A lysine set between two methionines marks this site on the biotin carrier protein MADF from Bacteroidota. In carriers of this family, it is the residue that normally holds biotin.

Target sequence: MEKKEGDRLIIDHTSYSTRLSRRFTSRKPYEPPVAGRIQSFIPGTVVELLVKTGDTVKEGDDVVILDAMKMKNRLKSHIEGKVVAVNVSSGDRVAKGAVLVEIA

Starting binder sequence: SREEFRRLAIRFERVYLRFAERPEPRLRERLEELLRQMFFAAQDHFKPREAQMFFQRAGDVWEALEAGKSPEEIEDPVIDLLLFSAQVLRSQ

Structure prediction before any mutation:
Amino acid sequence: MEKKEGDRLIIDHTSYSTRLSRRFTSRKPYEPPVAGRIQSFIPGTVVELLVKTGDTVKEGDDVVILDAMKMKNRLKSHIEGKVVAVNVSSGDRVAKGAVLVEIA
Amino acid sequence: SREEFRRLAIRFERVYLRFAERPEPRLRERLEELLRQMFFAAQDHFKPREAQMFFQRAGDVWEALEAGKSPEEIEDPVIDLLLFSAQVLRSQ
């Protein structure tokens, strides 16, 4: 009768998994993040680089500030390691998927 | 907190359903605002790898919203985003 989703939570039920199989498996799976590769998720402008080649970073450290979605997004390292490459400069406009910083 | 992200995700879904029935500019703006708030909450409260995976999906939704795409055109990215969000919330 009513299609109201009032108290429905965002949850992973069997029915969602089944629908995902039917709707998404042949469409566009997301590639897992590559360890140590700090990539933009959307086109934007590099506001600030918080690291430089040779720096040591820990998991969760802020690496790059990206201006996108009308806000400043802090991109963080998901690993501990050393910065082996910084591929951009402040002010650069970057495309979705661009590799901004590499950590190893 | 994760509870903050959960509340935002529920509200996003509800607003999206209304947007799907009647795609008003005001509802599109609310979806954009809620998406930004979810970004902040995920950035602050998800593990870095989980946040990255959320950002991949949310970026697609944002681009589609900004491009003025119809509810039908953004449905797949929105479902993908919500299912992933639920997965993260369930794993905690």

The binder is a helical minibinder of 92 residues. Its helices 2 and 3 face the target's M69-K70-M71 loop and neighbouring F41 and I42, while helix 4 lies against a target helix carrying L20, R23 and F24. All structures and binding changes here come from a computer model's assessment of predicted interfaces, with nothing measured. Each design changes the binder's parent sequence, meaning the best one so far, and is compared with it.

## R49M/L82N

Binder R49, on helix 3, rests on target P33 and hydrogen bonds to its backbone. L82, on helix 4, touches target I10. Would R49M/L82N hurt the binder's grip? No, it is predicted to improve it, and this becomes the parent sequence.

M49 gives up the hydrogen bond but lies against target P33, A35 and H78, while N82 meets target I11. Methionine probably suits that largely nonpolar patch, though the two changes cannot be credited separately.

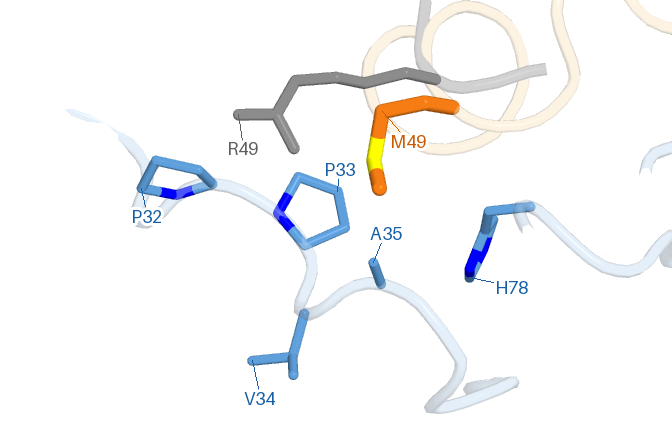
R49M beside target P33, A35 and H78, with the old side chain gray, the new one orange and target residues blue. Throughout, dashed lines are the polar contacts of just the one model drawn; some don't hold up in repeat predictions, and the text doesn't count them.

## F55W

Binder F55, on helix 3, nestles among target S40, F41, I42 and L75. Does F55W strengthen binding? No, predicted binding stays about the same, so the parent sequence stands.

W55 also reaches target L66 and M69, but binder F39 loses M69 and binder F40 loses M71. The larger ring seems to redistribute packing without a net gain.

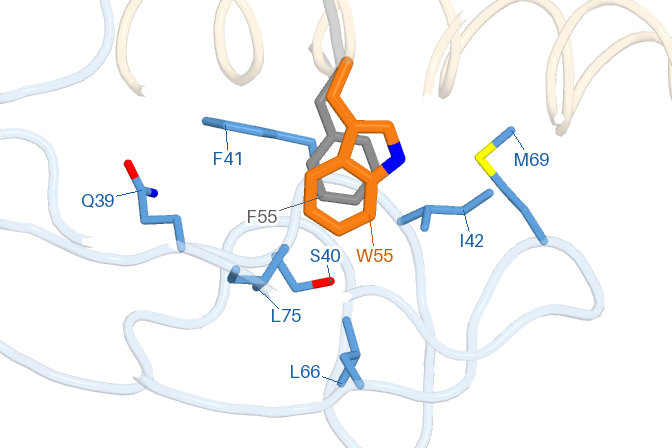
F55W among target S40, F41, I42, L66, M69 and L75.

## G59A

Binder G59, one helical turn further on, only grazes target F41 and I42. What does G59A do to binding? It enhances it in the model, and the change joins the parent sequence.

A59 sits firmly against both residues, and binder F55 now reaches target M69. The methyl group likely fills a small hydrophobic gap, and alanine also favors a helix more than glycine does.

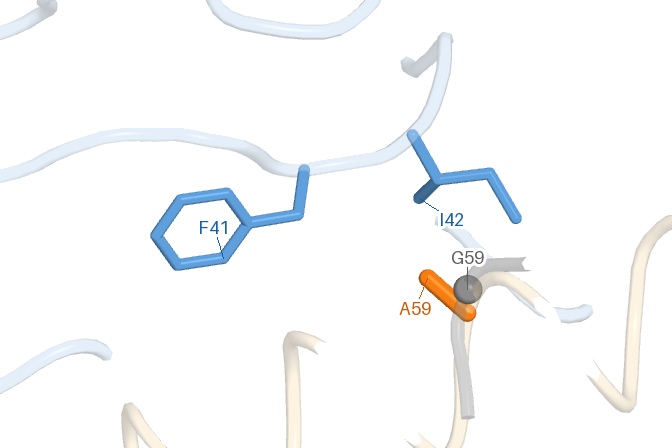
G59A next to target F41 and I42.

## M49Y

Binder M49 lies against target P33, A35 and H78. Does M49Y leave binding intact? No, it is predicted to impair binding, and methionine stays.

Y49 keeps P33 and H78 and hydrogen bonds to the P33 backbone, but loses A35. The starting arginine also made that bond and missed A35, which suggests that a close nonpolar fit is worth more here than the hydrogen bond.

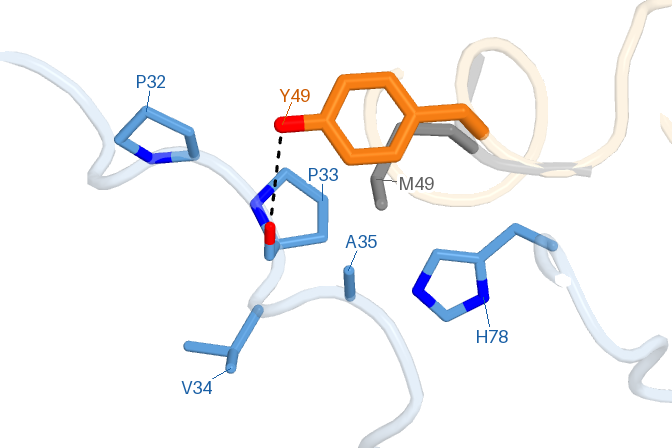
M49Y beside target P33, A35 and H78.

## E66A

Binder E66, on helix 3, forms a salt bridge with target K70. What is the expected affinity change for E66A? A decrease, so the parent sequence keeps E66.

A66 has no lasting contact with the target. Nearby, binder L35 and R36 let go of target M69 and K70. The charge pair probably helps hold this loop against the binder.

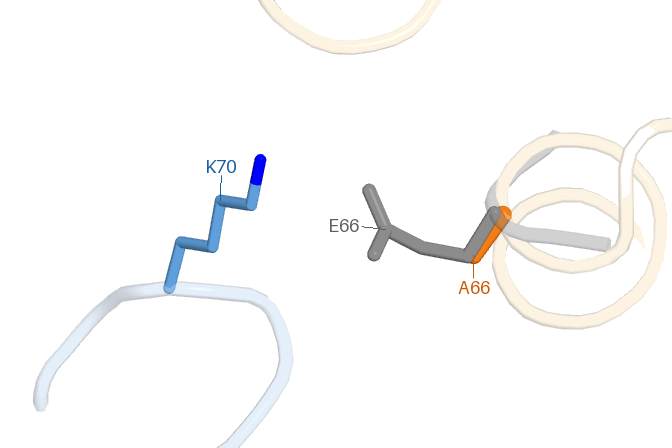
E66A opposite target K70.

## R6K

Binder R6, on helix 1, makes no consistent contact with the target. Would R6K hurt the binder's grip? No, binding should hold steady in the model, and the parent sequence stays.

K6 just brushes target D7. Trading one positive side chain for another at the fringe of the interface apparently matters little.

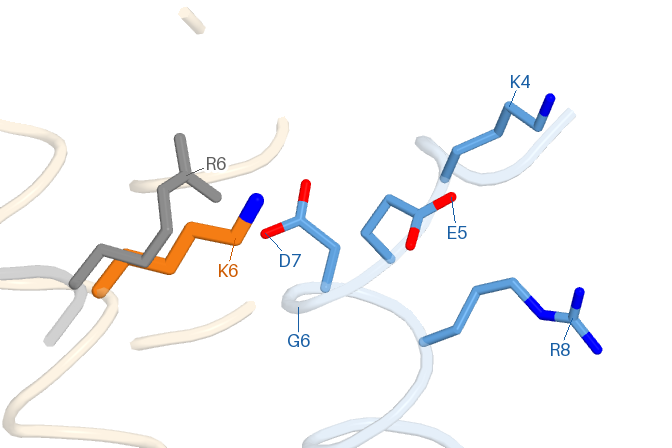
R6K near the target stretch from K4 to R8.

## M49Y/M53Q

Binder M49 touches target P33, A35 and H78, and M53, a turn along helix 3, also leans on P33. Does M49Y/M53Q strengthen binding? No, predicted binding gets far weaker, and neither change is kept.

Y49 again loses A35, while Q53 still touches P33. The drop exceeds that for M49Y alone, so glutamine seems to add a cost, at least in this pairing. Its polar amide may be a poor cover for the proline ring.

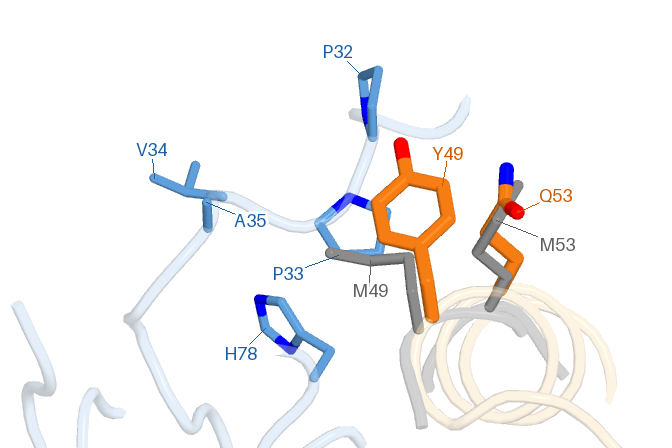
M49Y/M53Q around target P32, P33, V34, A35 and H78.

## R57E/E75Y

Binder R57, on helix 3, lies against target Y30. E75, on helix 4, forms salt bridges with target R19 and R23. What does R57E/E75Y do to binding? It severely impairs predicted binding, and the parent sequence stands.

E57 scarcely reaches Y30, Y75 trades the salt bridges for contact with target Y16, and the binder shifts on the target. Losing an acid opposite arginines is a plausible cause, but so is the thinner packing on Y30.

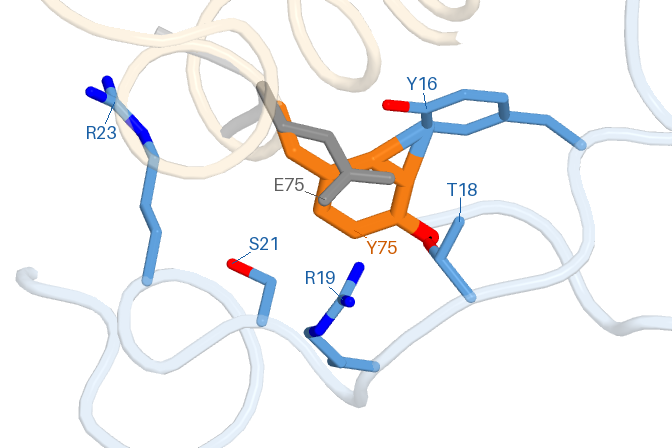
E75Y near target Y16, R19 and R23.

## F39Y/A86G

Binder F39, on helix 2, contacts target M69, M71 and N73. A86, on helix 4, has no stable partner. Does F39Y/A86G leave binding intact? No, the model predicts a large loss, so both changes are dropped.

Y39 hydrogen bonds to N73 and gains target F41 but leaves M69. G86 skims target L9, and the binder settles in a different position. The hydroxyl may draw the ring off the methionine, or glycine may loosen helix 4.

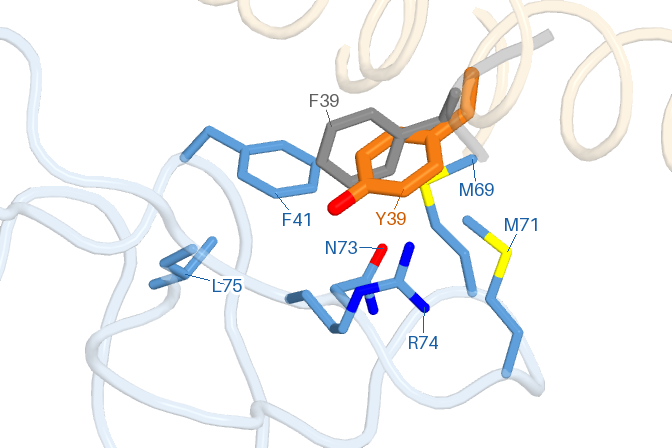
F39Y among target F41, M69, M71 and N73.

## R14Q/D60N

Binder R14, on helix 1, has no steady contact in the parent sequence. D60, on helix 3, touches and hydrogen bonds to target Y30 and pairs with target K96. What is the expected affinity change for R14Q/D60N? A decrease, and the parent sequence is retained.

Q14 likewise finds no partner. N60 keeps its hold on Y30, but the salt bridge to K96 becomes a neutral hydrogen bond. The missing negative charge is the likelier cause, although R14Q may contribute.

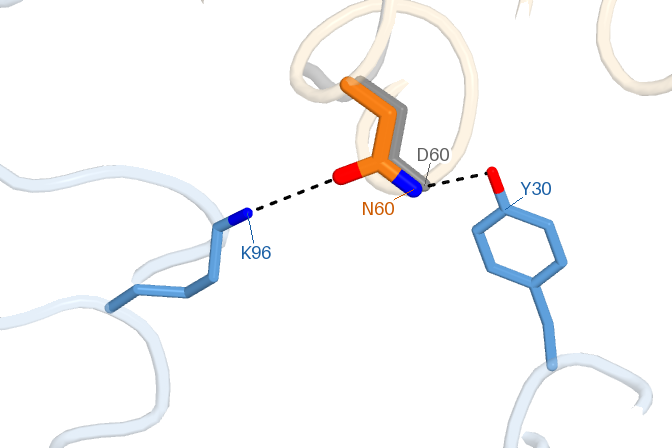
D60N with target Y30 and K96.

## F39Y/A58R

Binder F39 sits against target M69, M71 and N73, while A58, on helix 3, lightly touches M69. Would F39Y/A58R hurt the binder's grip? Yes, it is predicted to weaken binding greatly, and neither change goes forward.

Y39 again leaves M69, this time hydrogen bonding to the backbone of target R74. R58 presses on M69, bringing bulk and charge to a nonpolar spot. Both designs with F39Y fare badly, which casts suspicion on tyrosine without isolating it.

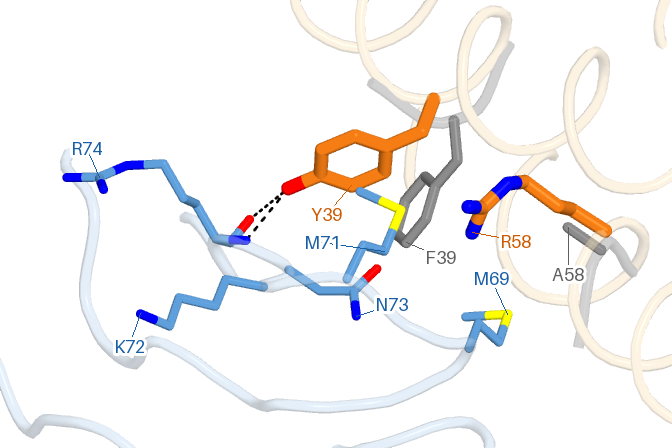
F39Y/A58R near target M69, M71, N73 and R74.

## D60E/S85E

Binder D60 links target Y30 and K96, whereas S85, on helix 4, has no regular contact. Does D60E/S85E strengthen binding? No, computed binding gets much weaker, so the parent sequence stays.

The binder shifts, and E60 loses Y30 and hardly reaches K96. E85 finds no partner. These contacts do not reveal which change drives the shift.

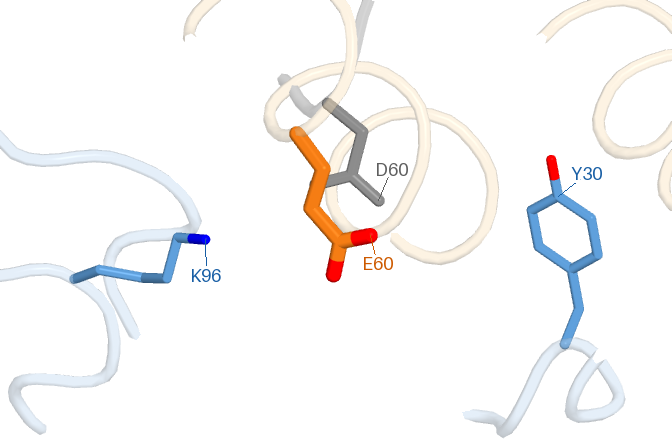
D60E beside target Y30 and K96.

## D60E

Binder D60 again starts out bonded to target Y30 and K96. What does D60E alone do to binding? It leaves predicted binding about unchanged, and D60 is retained.

E60 keeps a hydrogen bond to Y30 and forms its salt bridge with target R27 instead. Either acid seems to serve, provided it finds a positive partner. The previous design's large loss therefore points to S85E, alone or in combination with D60E.

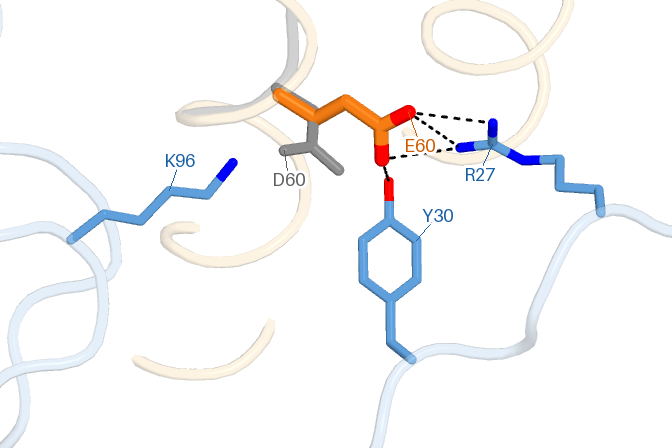
D60E among target R27, Y30 and K96.

## E3D

Binder E3, near the start of helix 1, has no lasting target contact. Does E3D leave binding intact? Yes, it is essentially untouched in the model, and the parent sequence stands.

D3 also stays clear of the target. Shortening an acid this far from the interface probably has little to disturb.

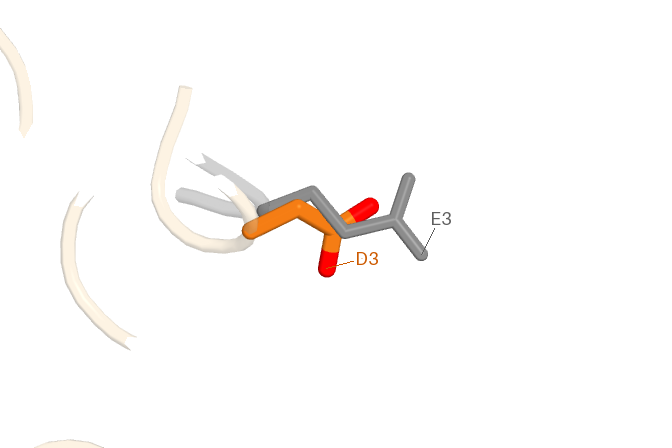
E3D, with no target residue close enough to draw.

## D76E

Binder D76, on helix 4, forms a salt bridge with target R23 and touches target F24. What is the expected affinity change for D76E? None to speak of, so D76 stays.

E76 only brushes target R23, F24 and R27. The exact salt bridge appears dispensable, perhaps because the negative charge remains near the arginines.

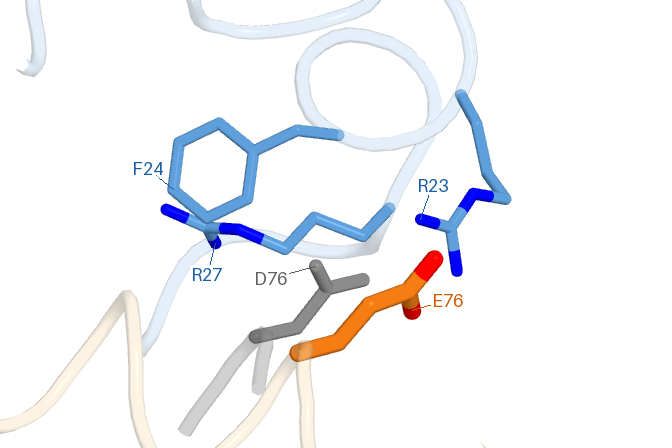
D76E near target R23, F24 and R27.

## M53F

Binder M53 leans on target P33. Would M53F hurt the binder's grip? Yes, it is predicted to weaken binding, and methionine is kept.

F53 still touches P33, so the local contacts do not explain the loss. Farther off, binder F40 loses target M71, and binder Q43 loses target N73 and its hydrogen bond to the R74 backbone. A rigid ring may fit less easily than flexible methionine, with effects that reach helix 2.

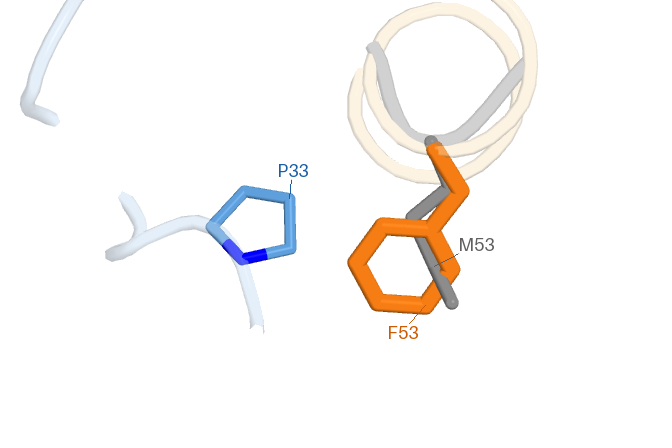
M53F against target P33.

## W62D

Binder W62, on helix 3, spreads across target I42, M69 and K70. Does W62D strengthen binding? No, predicted binding gets far weaker, and the change is discarded.

D62 touches only M69 and forms no salt bridge with K70. The likely cost is twofold: a broad hydrophobic surface disappears, and a charge lands beside nonpolar side chains.

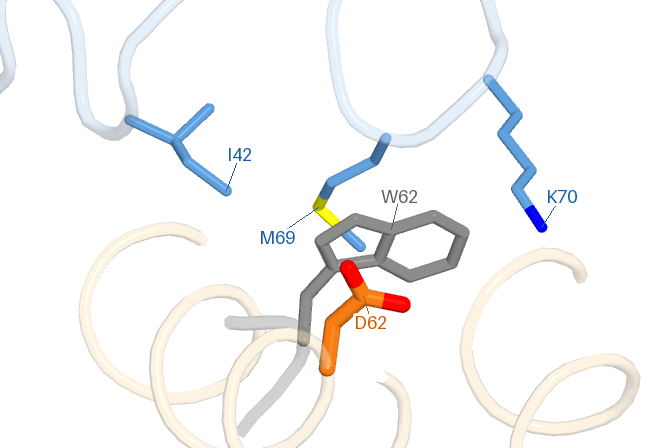
W62D beside target I42, M69 and K70.

## What this target wants

The best design overall is R49M/G59A/L82N. It is predicted to bind far better than the starting binder, and its modelled interface is a confident one.

Final binder sequence: SREEFRRLAIRFERVYLRFAERPEPRLRERLEELLRQMFFAAQDHFKPMEAQMFFQRAADVWEALEAGKSPEEIEDPVIDLNLFSAQVLRSQ

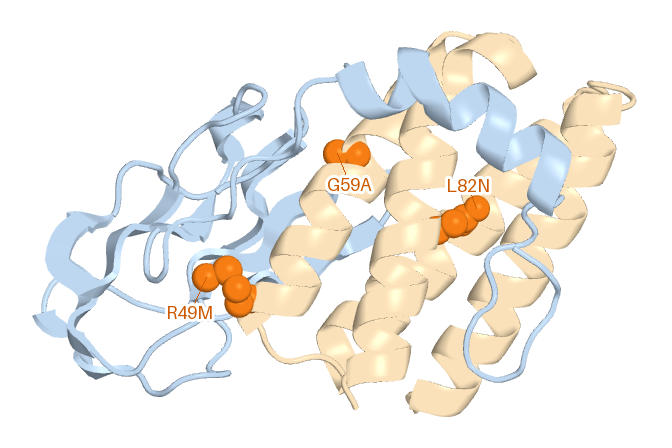
The final complex, with the target pale blue, the binder pale orange and the side chains that differ from the start as orange spheres.

The predictions favor a hydrophobic center over target F41, I42 and the M69-K70-M71 loop. On the binder, that means a large aromatic at 62, phenylalanine or tryptophan at 55, alanine over glycine at 59, and probably phenylalanine at 39. Around target P33, they favor flexible, nonpolar methionines at binder positions 49 and 53.

Around this center, the model favors acids facing the target's positive residues. Binder E66 opposite target K70 is the clearest case. Less certain are an acid at binder 60, by target Y30 and K96, and E75 opposite target R19 and R23. Conservative changes at binder 3, 6 and 76 make little predicted difference, and the value of N82 by itself is unknown.

The predictions argue against aromatic rings at binder 49 or 53, a small charged residue at 62, and removing the acid at 66. Designs containing F39Y, M53Q or S85E also fare poorly, though always with a second change. A new hydrogen bond is no guarantee of better predicted binding here, especially when nonpolar packing is lost along the way.